# Design review: a minibinder against a putative zinc-binding protein

The target was a putative zinc-binding protein from an Omnitrophica bacterium.

Target sequence: MPIGNGETLIFTCAGASHVGQAANQAGVQLMHQQDGSLFCLAALTAEIPEKTARTRAAGVLVAIDGCEDHCCRRALERAGFVPSVHVVATDIGILKKPDKPHMGEDVHRIVQKVQAGLHALVR

Starting binder sequence: SGKDREFMRFLRRLLRRLQDPAESFSADELETIRAFAENQLAHGPPQFSRVLREILRAVQRAVDAQ

All structures and binding outcomes described here were computational predictions, and none was measured.

## Ala35→Asn

In the model, Ala35→Asn appeared to make the binder better at binding than the starting design. On binder helix 2, alanine had made no lasting target contact, whereas the longer asparagine lay against target Val82 and Ser84. The pose also moved: binder Phe7 traded target Ile3 for Gly4 and Asn5, and binder Arg13 gained a hydrogen bond to the target's Val122 backbone. Either the added reach or the repositioning may have helped. This mutant became the reference.

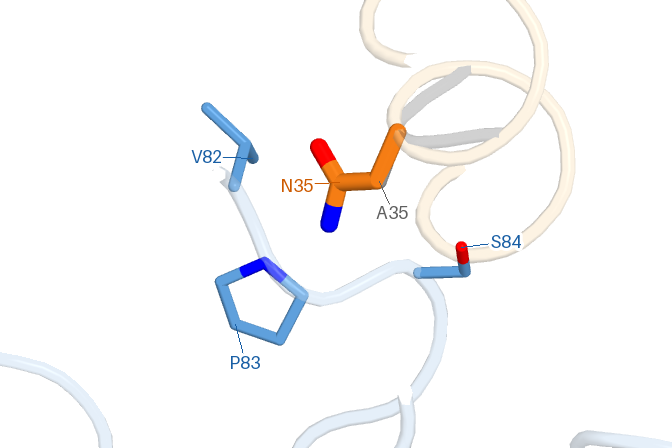
Ala35→Asn near target Val82, Pro83 and Ser84, with the old binder laid onto the new pose, the old side chain gray, the new one orange and target residues blue. Only one of the repeated predictions is pictured each time, with dashes for its possible hydrogen bonds; only those that persist from model to model count as bonds in the text.

## Phe36→Gln

The model indicated that Phe36→Gln greatly weakened the interface. In the reference, this helix 2 ring rested on target Val60 and Leu121; with glutamine, the binder could not be placed reliably. A polar amide was probably a poor partner for those hydrophobic side chains. Phe36 stayed.

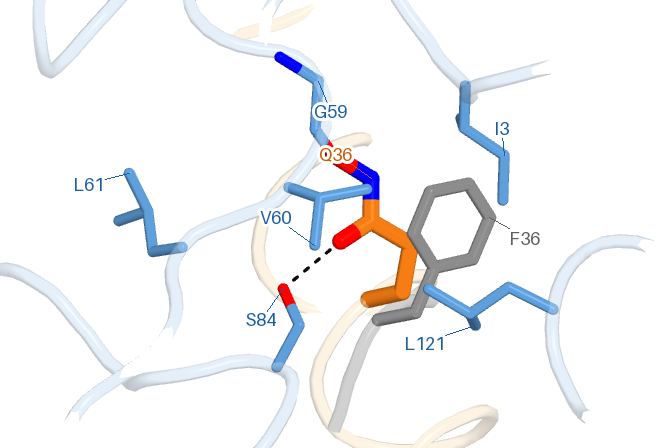
Phe36→Gln among target residues including Ile3, Val60 and Leu121.

## Arg13→Phe

Arg13→Phe gave a binder predicted to be looser than the reference. From helix 1, arginine had hydrogen-bonded to the backbone of target Val122 and Arg123. Phenylalanine only grazed those residues, and its lack of a side-chain donor likely explained the decline. The mutation was dropped.

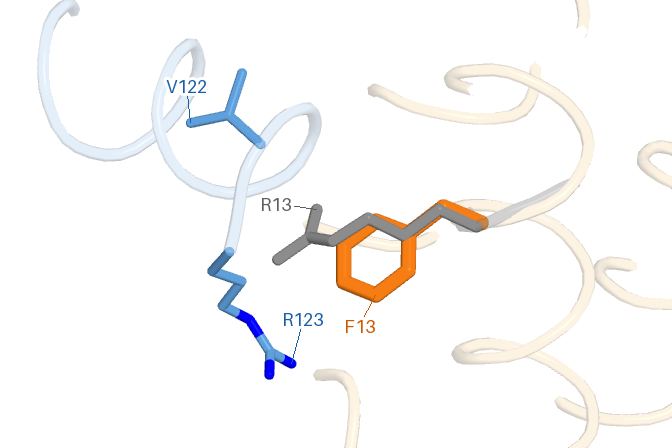
Arg13→Phe beside target Val122 and Arg123.

## His43→Asn

For His43→Asn, the computed verdict was beneficial. On helix 2, histidine had lain against target Arg56 and Phe81 and hydrogen-bonded to the Gly80 backbone. Asparagine kept all of this and added a hydrogen bond to Arg56, while binder Asn39 settled against target Val82. An amide can donate and accept at once, which plausibly suited a site between a backbone carbonyl and an arginine. Asn43 joined Asn35 in the reference.

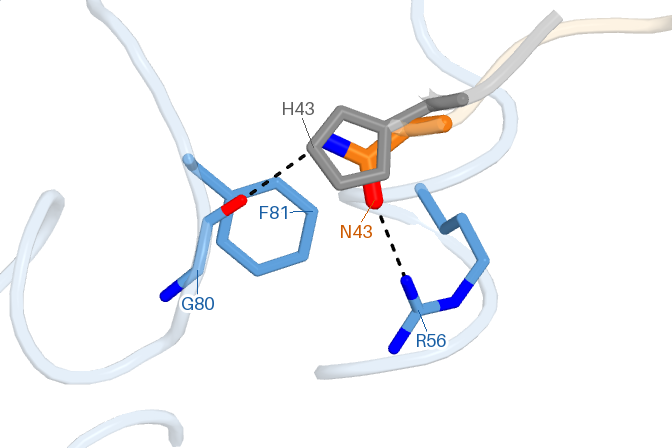
His43→Asn with target Arg56, Gly80 and Phe81.

## Asn39→Leu

Weaker binding was computed for Asn39→Leu. This helix 2 asparagine had both touched target Val82 and hydrogen-bonded to its backbone. Leucine held no persistent contact, and binder Asn43 also lost target Gly80 and Phe81. Despite the hydrophobic neighbour, the position seemed to need a polar group able to engage the backbone. Asn39 was retained.

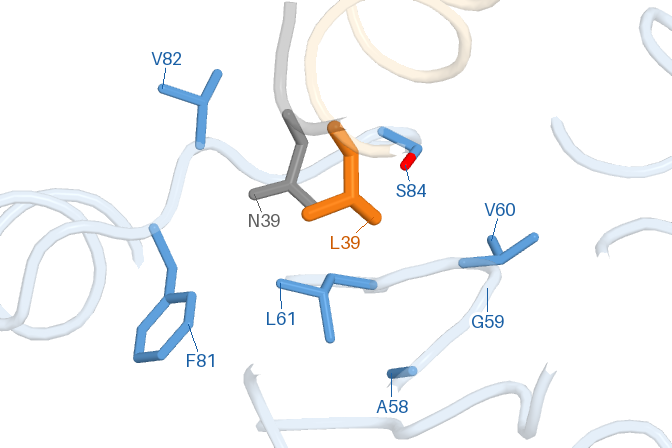
Asn39→Leu among target residues including Val60, Phe81 and Val82.

## Glu29→Lys

As modelled, Glu29→Lys left the binder far worse at binding. The helix 2 glutamate had sat against target Ala120 and formed a salt bridge with target Arg123. The mutant had no dependable docked position, consistent with a positive charge being repelled where a negative one had been attracted. The reference stood.

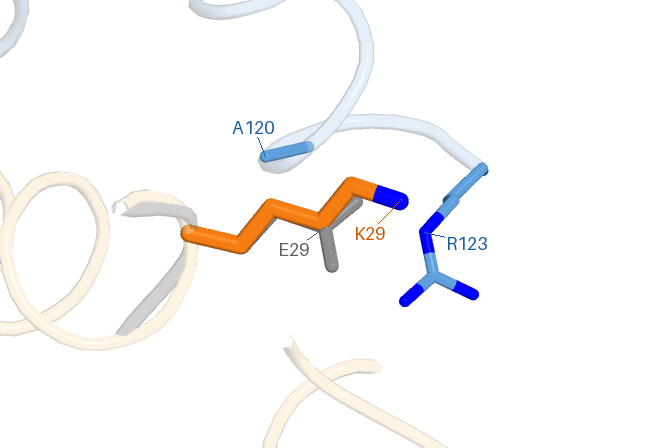
Glu29→Lys near target Ala120 and Arg123, with the mutant laid onto the earlier design's pose.

## Asn35→Ser

According to the model, Asn35→Ser weakened the interface severely. Serine did not sustain asparagine's contacts with target Val82 and Ser84, and the binder shifted. New contacts formed, including a hydrogen bond from binder Glu29 to target His119, but those that binder Phe7 and Arg13 had gained with Asn35 disappeared. Like the original alanine, serine may have been too short. Asn35 stayed.

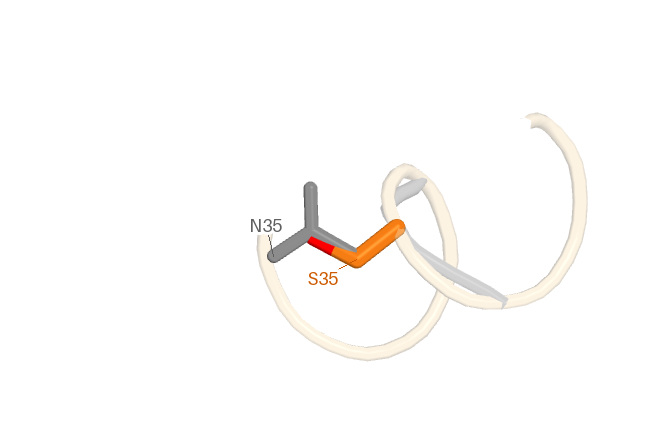
Asn35→Ser, with the old binder laid onto the new pose and no target residue near enough to draw.

## Thr32→Ala

Thr32→Ala produced a much looser predicted binder than the reference. On helix 2, threonine had nestled against target Leu121, while alanine only skimmed Ser84, Val85, Gly117 and Leu121. Binder Arg13, Phe36 and Asn39 also lost contacts, suggesting that threonine's branched bulk helped seat the wider interface. The mutation was discarded.

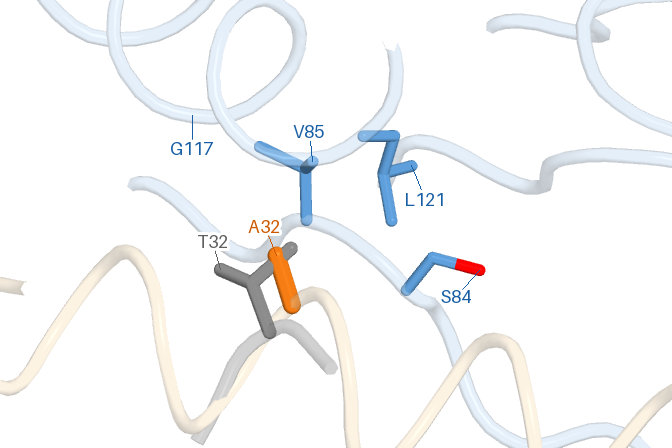
Thr32→Ala with target Ser84, Val85, Gly117 and Leu121.

## Phe36→Met

The model judged Phe36→Met strongly detrimental. Methionine still met target Leu121 but gave up Val60. Binder Asn39 and Gln40 lost their hydrogen bonds to the target backbone at Val82 and Gly59, respectively, though binder Lys3 and Asn35 gained contacts. Hydrophobicity alone seemed insufficient, and the ring's broad, rigid shape may have mattered. Phe36 was kept.

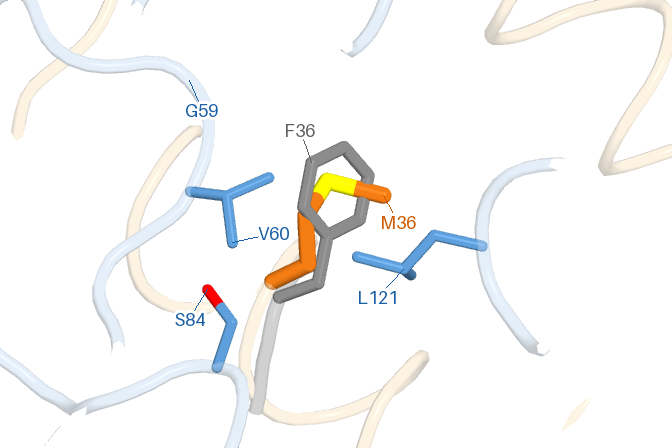
Phe36→Met with target Gly59, Val60, Ser84 and Leu121.

## Phe25→Leu

The calculation for Phe25→Leu returned weaker binding. From the loop between binder helices 1 and 2, phenylalanine had lain against target Arg123. Leucine scarcely reached it, and the backbone of binder Ser24 lost its hydrogen bond to the same arginine. A flat aromatic face probably supported that residue better than a branched aliphatic group. The reference was unchanged.

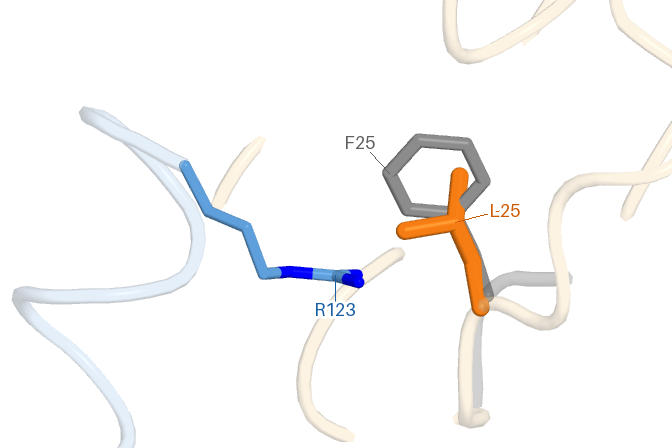
Phe25→Leu beside target Arg123.

## Glu29→Gln

In the model, Glu29→Gln appeared to leave the binder much worse at binding. Where glutamate had engaged target Ala120 and Arg123, glutamine yielded no trustworthy pose. It preserves glutamate's size while removing the charge, so this result, together with the lysine mutant, pointed to the salt bridge as the important feature. Glu29 stayed.

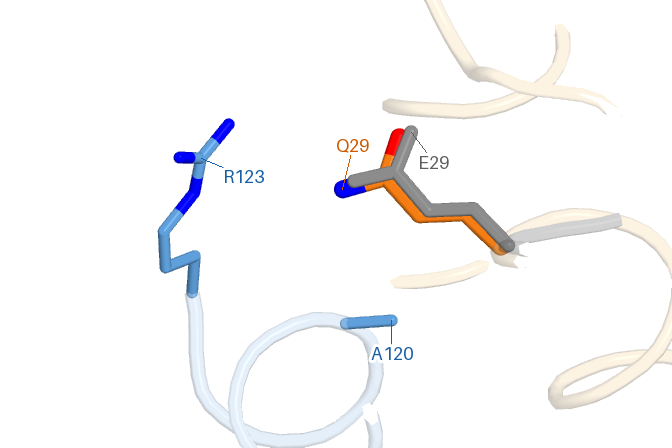
Glu29→Gln with target Ala120 and Arg123.

## Leu14→Lys

The model reported that Leu14→Lys sharply weakened the interface. This helix 1 leucine had only brushed target Leu121, and lysine added hydrogen bonds to the target's Leu121 and Arg123 backbone. However, binder Arg17 lost its bond to target Ala120, and binder Asn39 released target Val82. The new charge may have competed with Arg17 or disturbed the binder's own packing. Leu14 was retained.

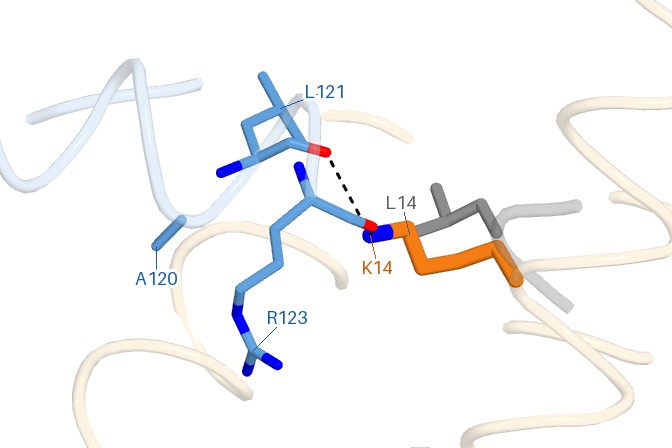
Leu14→Lys near target Ala120, Leu121 and Arg123.

## Pro45→Glu

With Pro45→Glu, the binder was predicted to be far looser than the reference. In the loop after helix 2, proline had made only glancing contact with target Asn5, and glutamate made none that lasted. Binder Asn39 lost target Val82, and binder Asn43 lost its bond to target Gly80. Proline's rigidity may have helped position the nearby helix end. The mutation was not adopted.

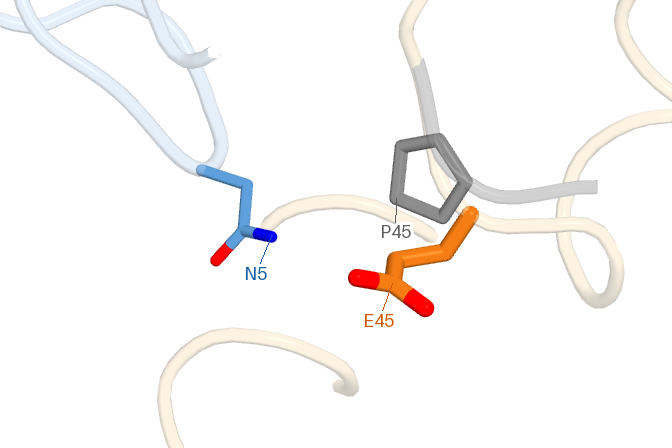
Pro45→Glu near target Asn5.

## Arg17→Phe

The computed verdict on Arg17→Phe was highly detrimental. From helix 1, arginine had hydrogen-bonded to the backbone of target Ala120 and Arg123, lying against the latter despite their shared charge. With phenylalanine, the model could not settle on a binding arrangement. The backbone bonds apparently outweighed any repulsion, and Arg17 stayed.

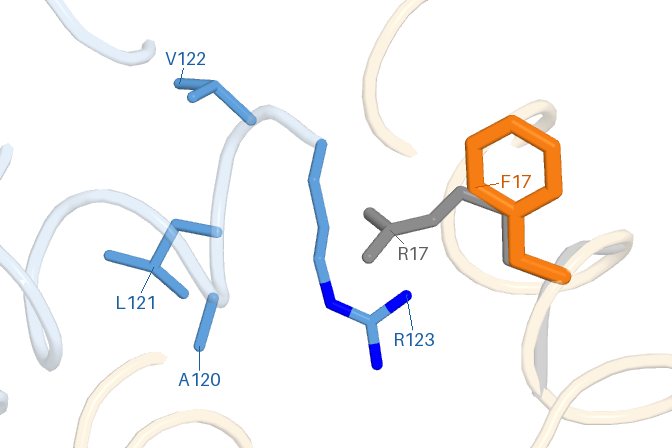
Arg17→Phe near target Ala120, Leu121, Val122 and Arg123, with the mutant laid onto the earlier design's pose.

## Ala42→Arg

Much tighter binding was computed for Ala42→Arg. This helix 2 alanine had no stable target contact, and arginine made only marginal contact with target Gly80 and Val82. The contacts did not explain so large a gain. Arg42 was carried into the reference alongside Asn35 and Asn43.

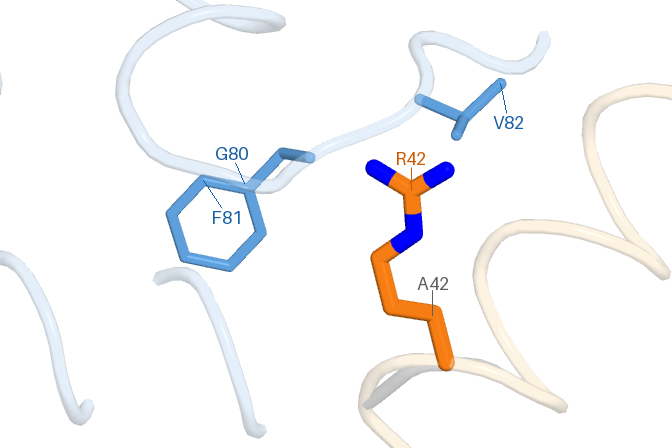
Ala42→Arg near target Gly80, Phe81 and Val82.

## Phe36→Met with Arg42 present

On the updated reference, the model found that Phe36→Met greatly weakened the interface. Both side chains rested on target Leu121, so the contacts offered no explanation this time. The result nevertheless agreed with the earlier glutamine and methionine mutants in favoring the aromatic ring, which was kept.

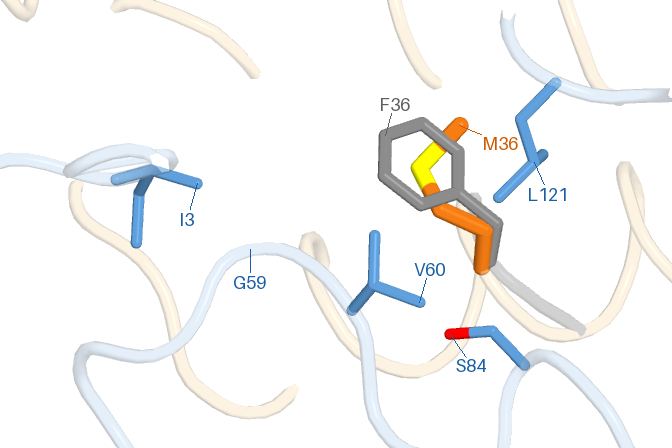
Phe36→Met among target Ile3, Gly59, Val60, Ser84 and Leu121.

## Arg17→Leu

Arg17→Leu gave a binder expected to be far looser than the reference. Here arginine hydrogen-bonded to the backbone of target Leu121 as well as Ala120 and Arg123. Leucine's side chain can form none of those bonds, and no credible pose emerged. An aliphatic group seemed no more able to replace the donors than an aromatic one had been. The reference stood.

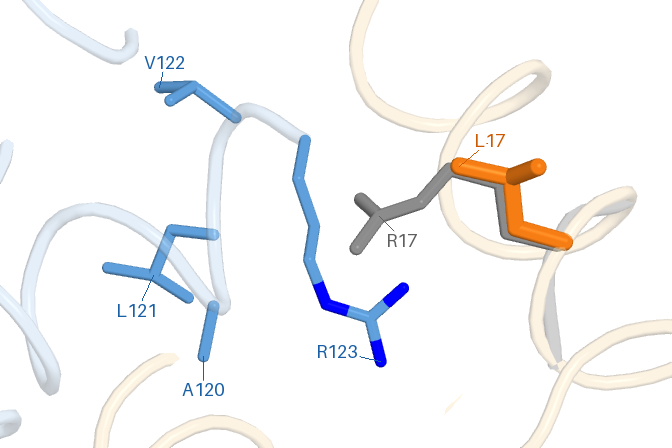
Arg17→Leu near target Ala120, Leu121, Val122 and Arg123, with the mutant laid onto the earlier design's pose.

## Arg17→Ala

The model rated Arg17→Ala severely detrimental. Alanine maintained none of arginine's target contacts, and the pose moved. Binder Phe10 left target Leu121, binder Asp28 lost its salt bridge with target Lys113, and binder Asn35 left target Ser84. Since a small replacement also fared badly, missing hydrogen bonds explained the mutants at this position better than crowding did. Arg17 was retained.

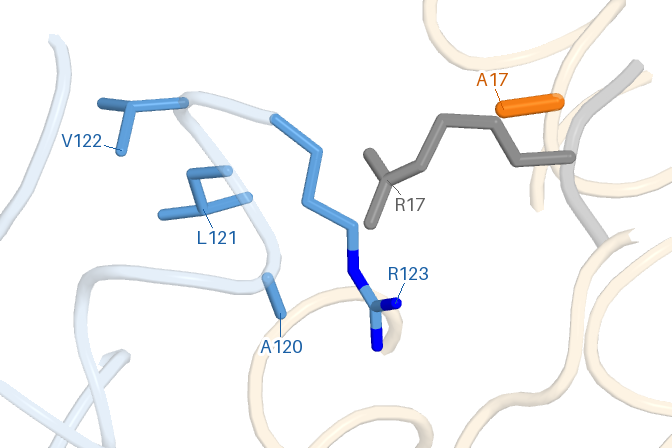
Arg17→Ala with target Ala120, Leu121, Val122 and Arg123.

## Ala35→Asn, Ala42→Arg and His43→Asn together

The best design carried these three mutations, all on helix 2. It was predicted to bind far better than the starting design, and its interface was modelled with confidence.

Final binder sequence: SGKDREFMRFLRRLLRRLQDPAESFSADELETIRNFAENQLRNGPPQFSRVLREILRAVQRAVDAQ

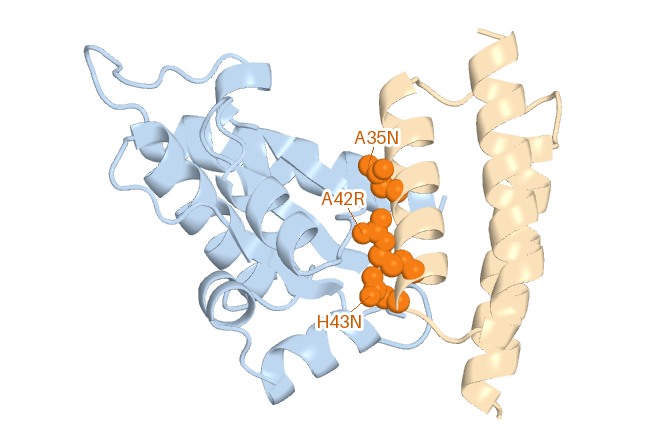
The final complex, with the target pale blue, the binder pale orange and the side chains changed by Ala35→Asn, Ala42→Arg and His43→Asn as orange spheres.

## What the target wanted from a binder

Around target Ala120 to Arg123, the predictions favored a mostly polar grip: binder Arg13 and Arg17 donating hydrogen bonds to the backbone, a negative charge at Glu29, and an aromatic face at Phe25. Beside target Leu121, they favored the branched Thr32 and the ring of Phe36. Binder Phe7, Phe10, Glu23, Ser24, Asp28 and Gln40 also made contacts, but were never mutated.

Along target Gly80 to Ser84 and nearby Arg56, the predictions favored asparagine at binder positions 35, 39 and 43, apparently for reach at the first and hydrogen bonding at the others. They also preferred binder Leu14, Arg42 and Pro45, although each had little direct contact, so a residue that hardly met the target was not necessarily free to change.

On this evidence, the binder mutations to avoid were neutralizing or reversing the charge at 29, shortening 32 or 35, removing the ring at 25 or 36, and placing hydrophobic side chains at 13, 17 or 39, where the model favored hydrogen bonds to the target backbone.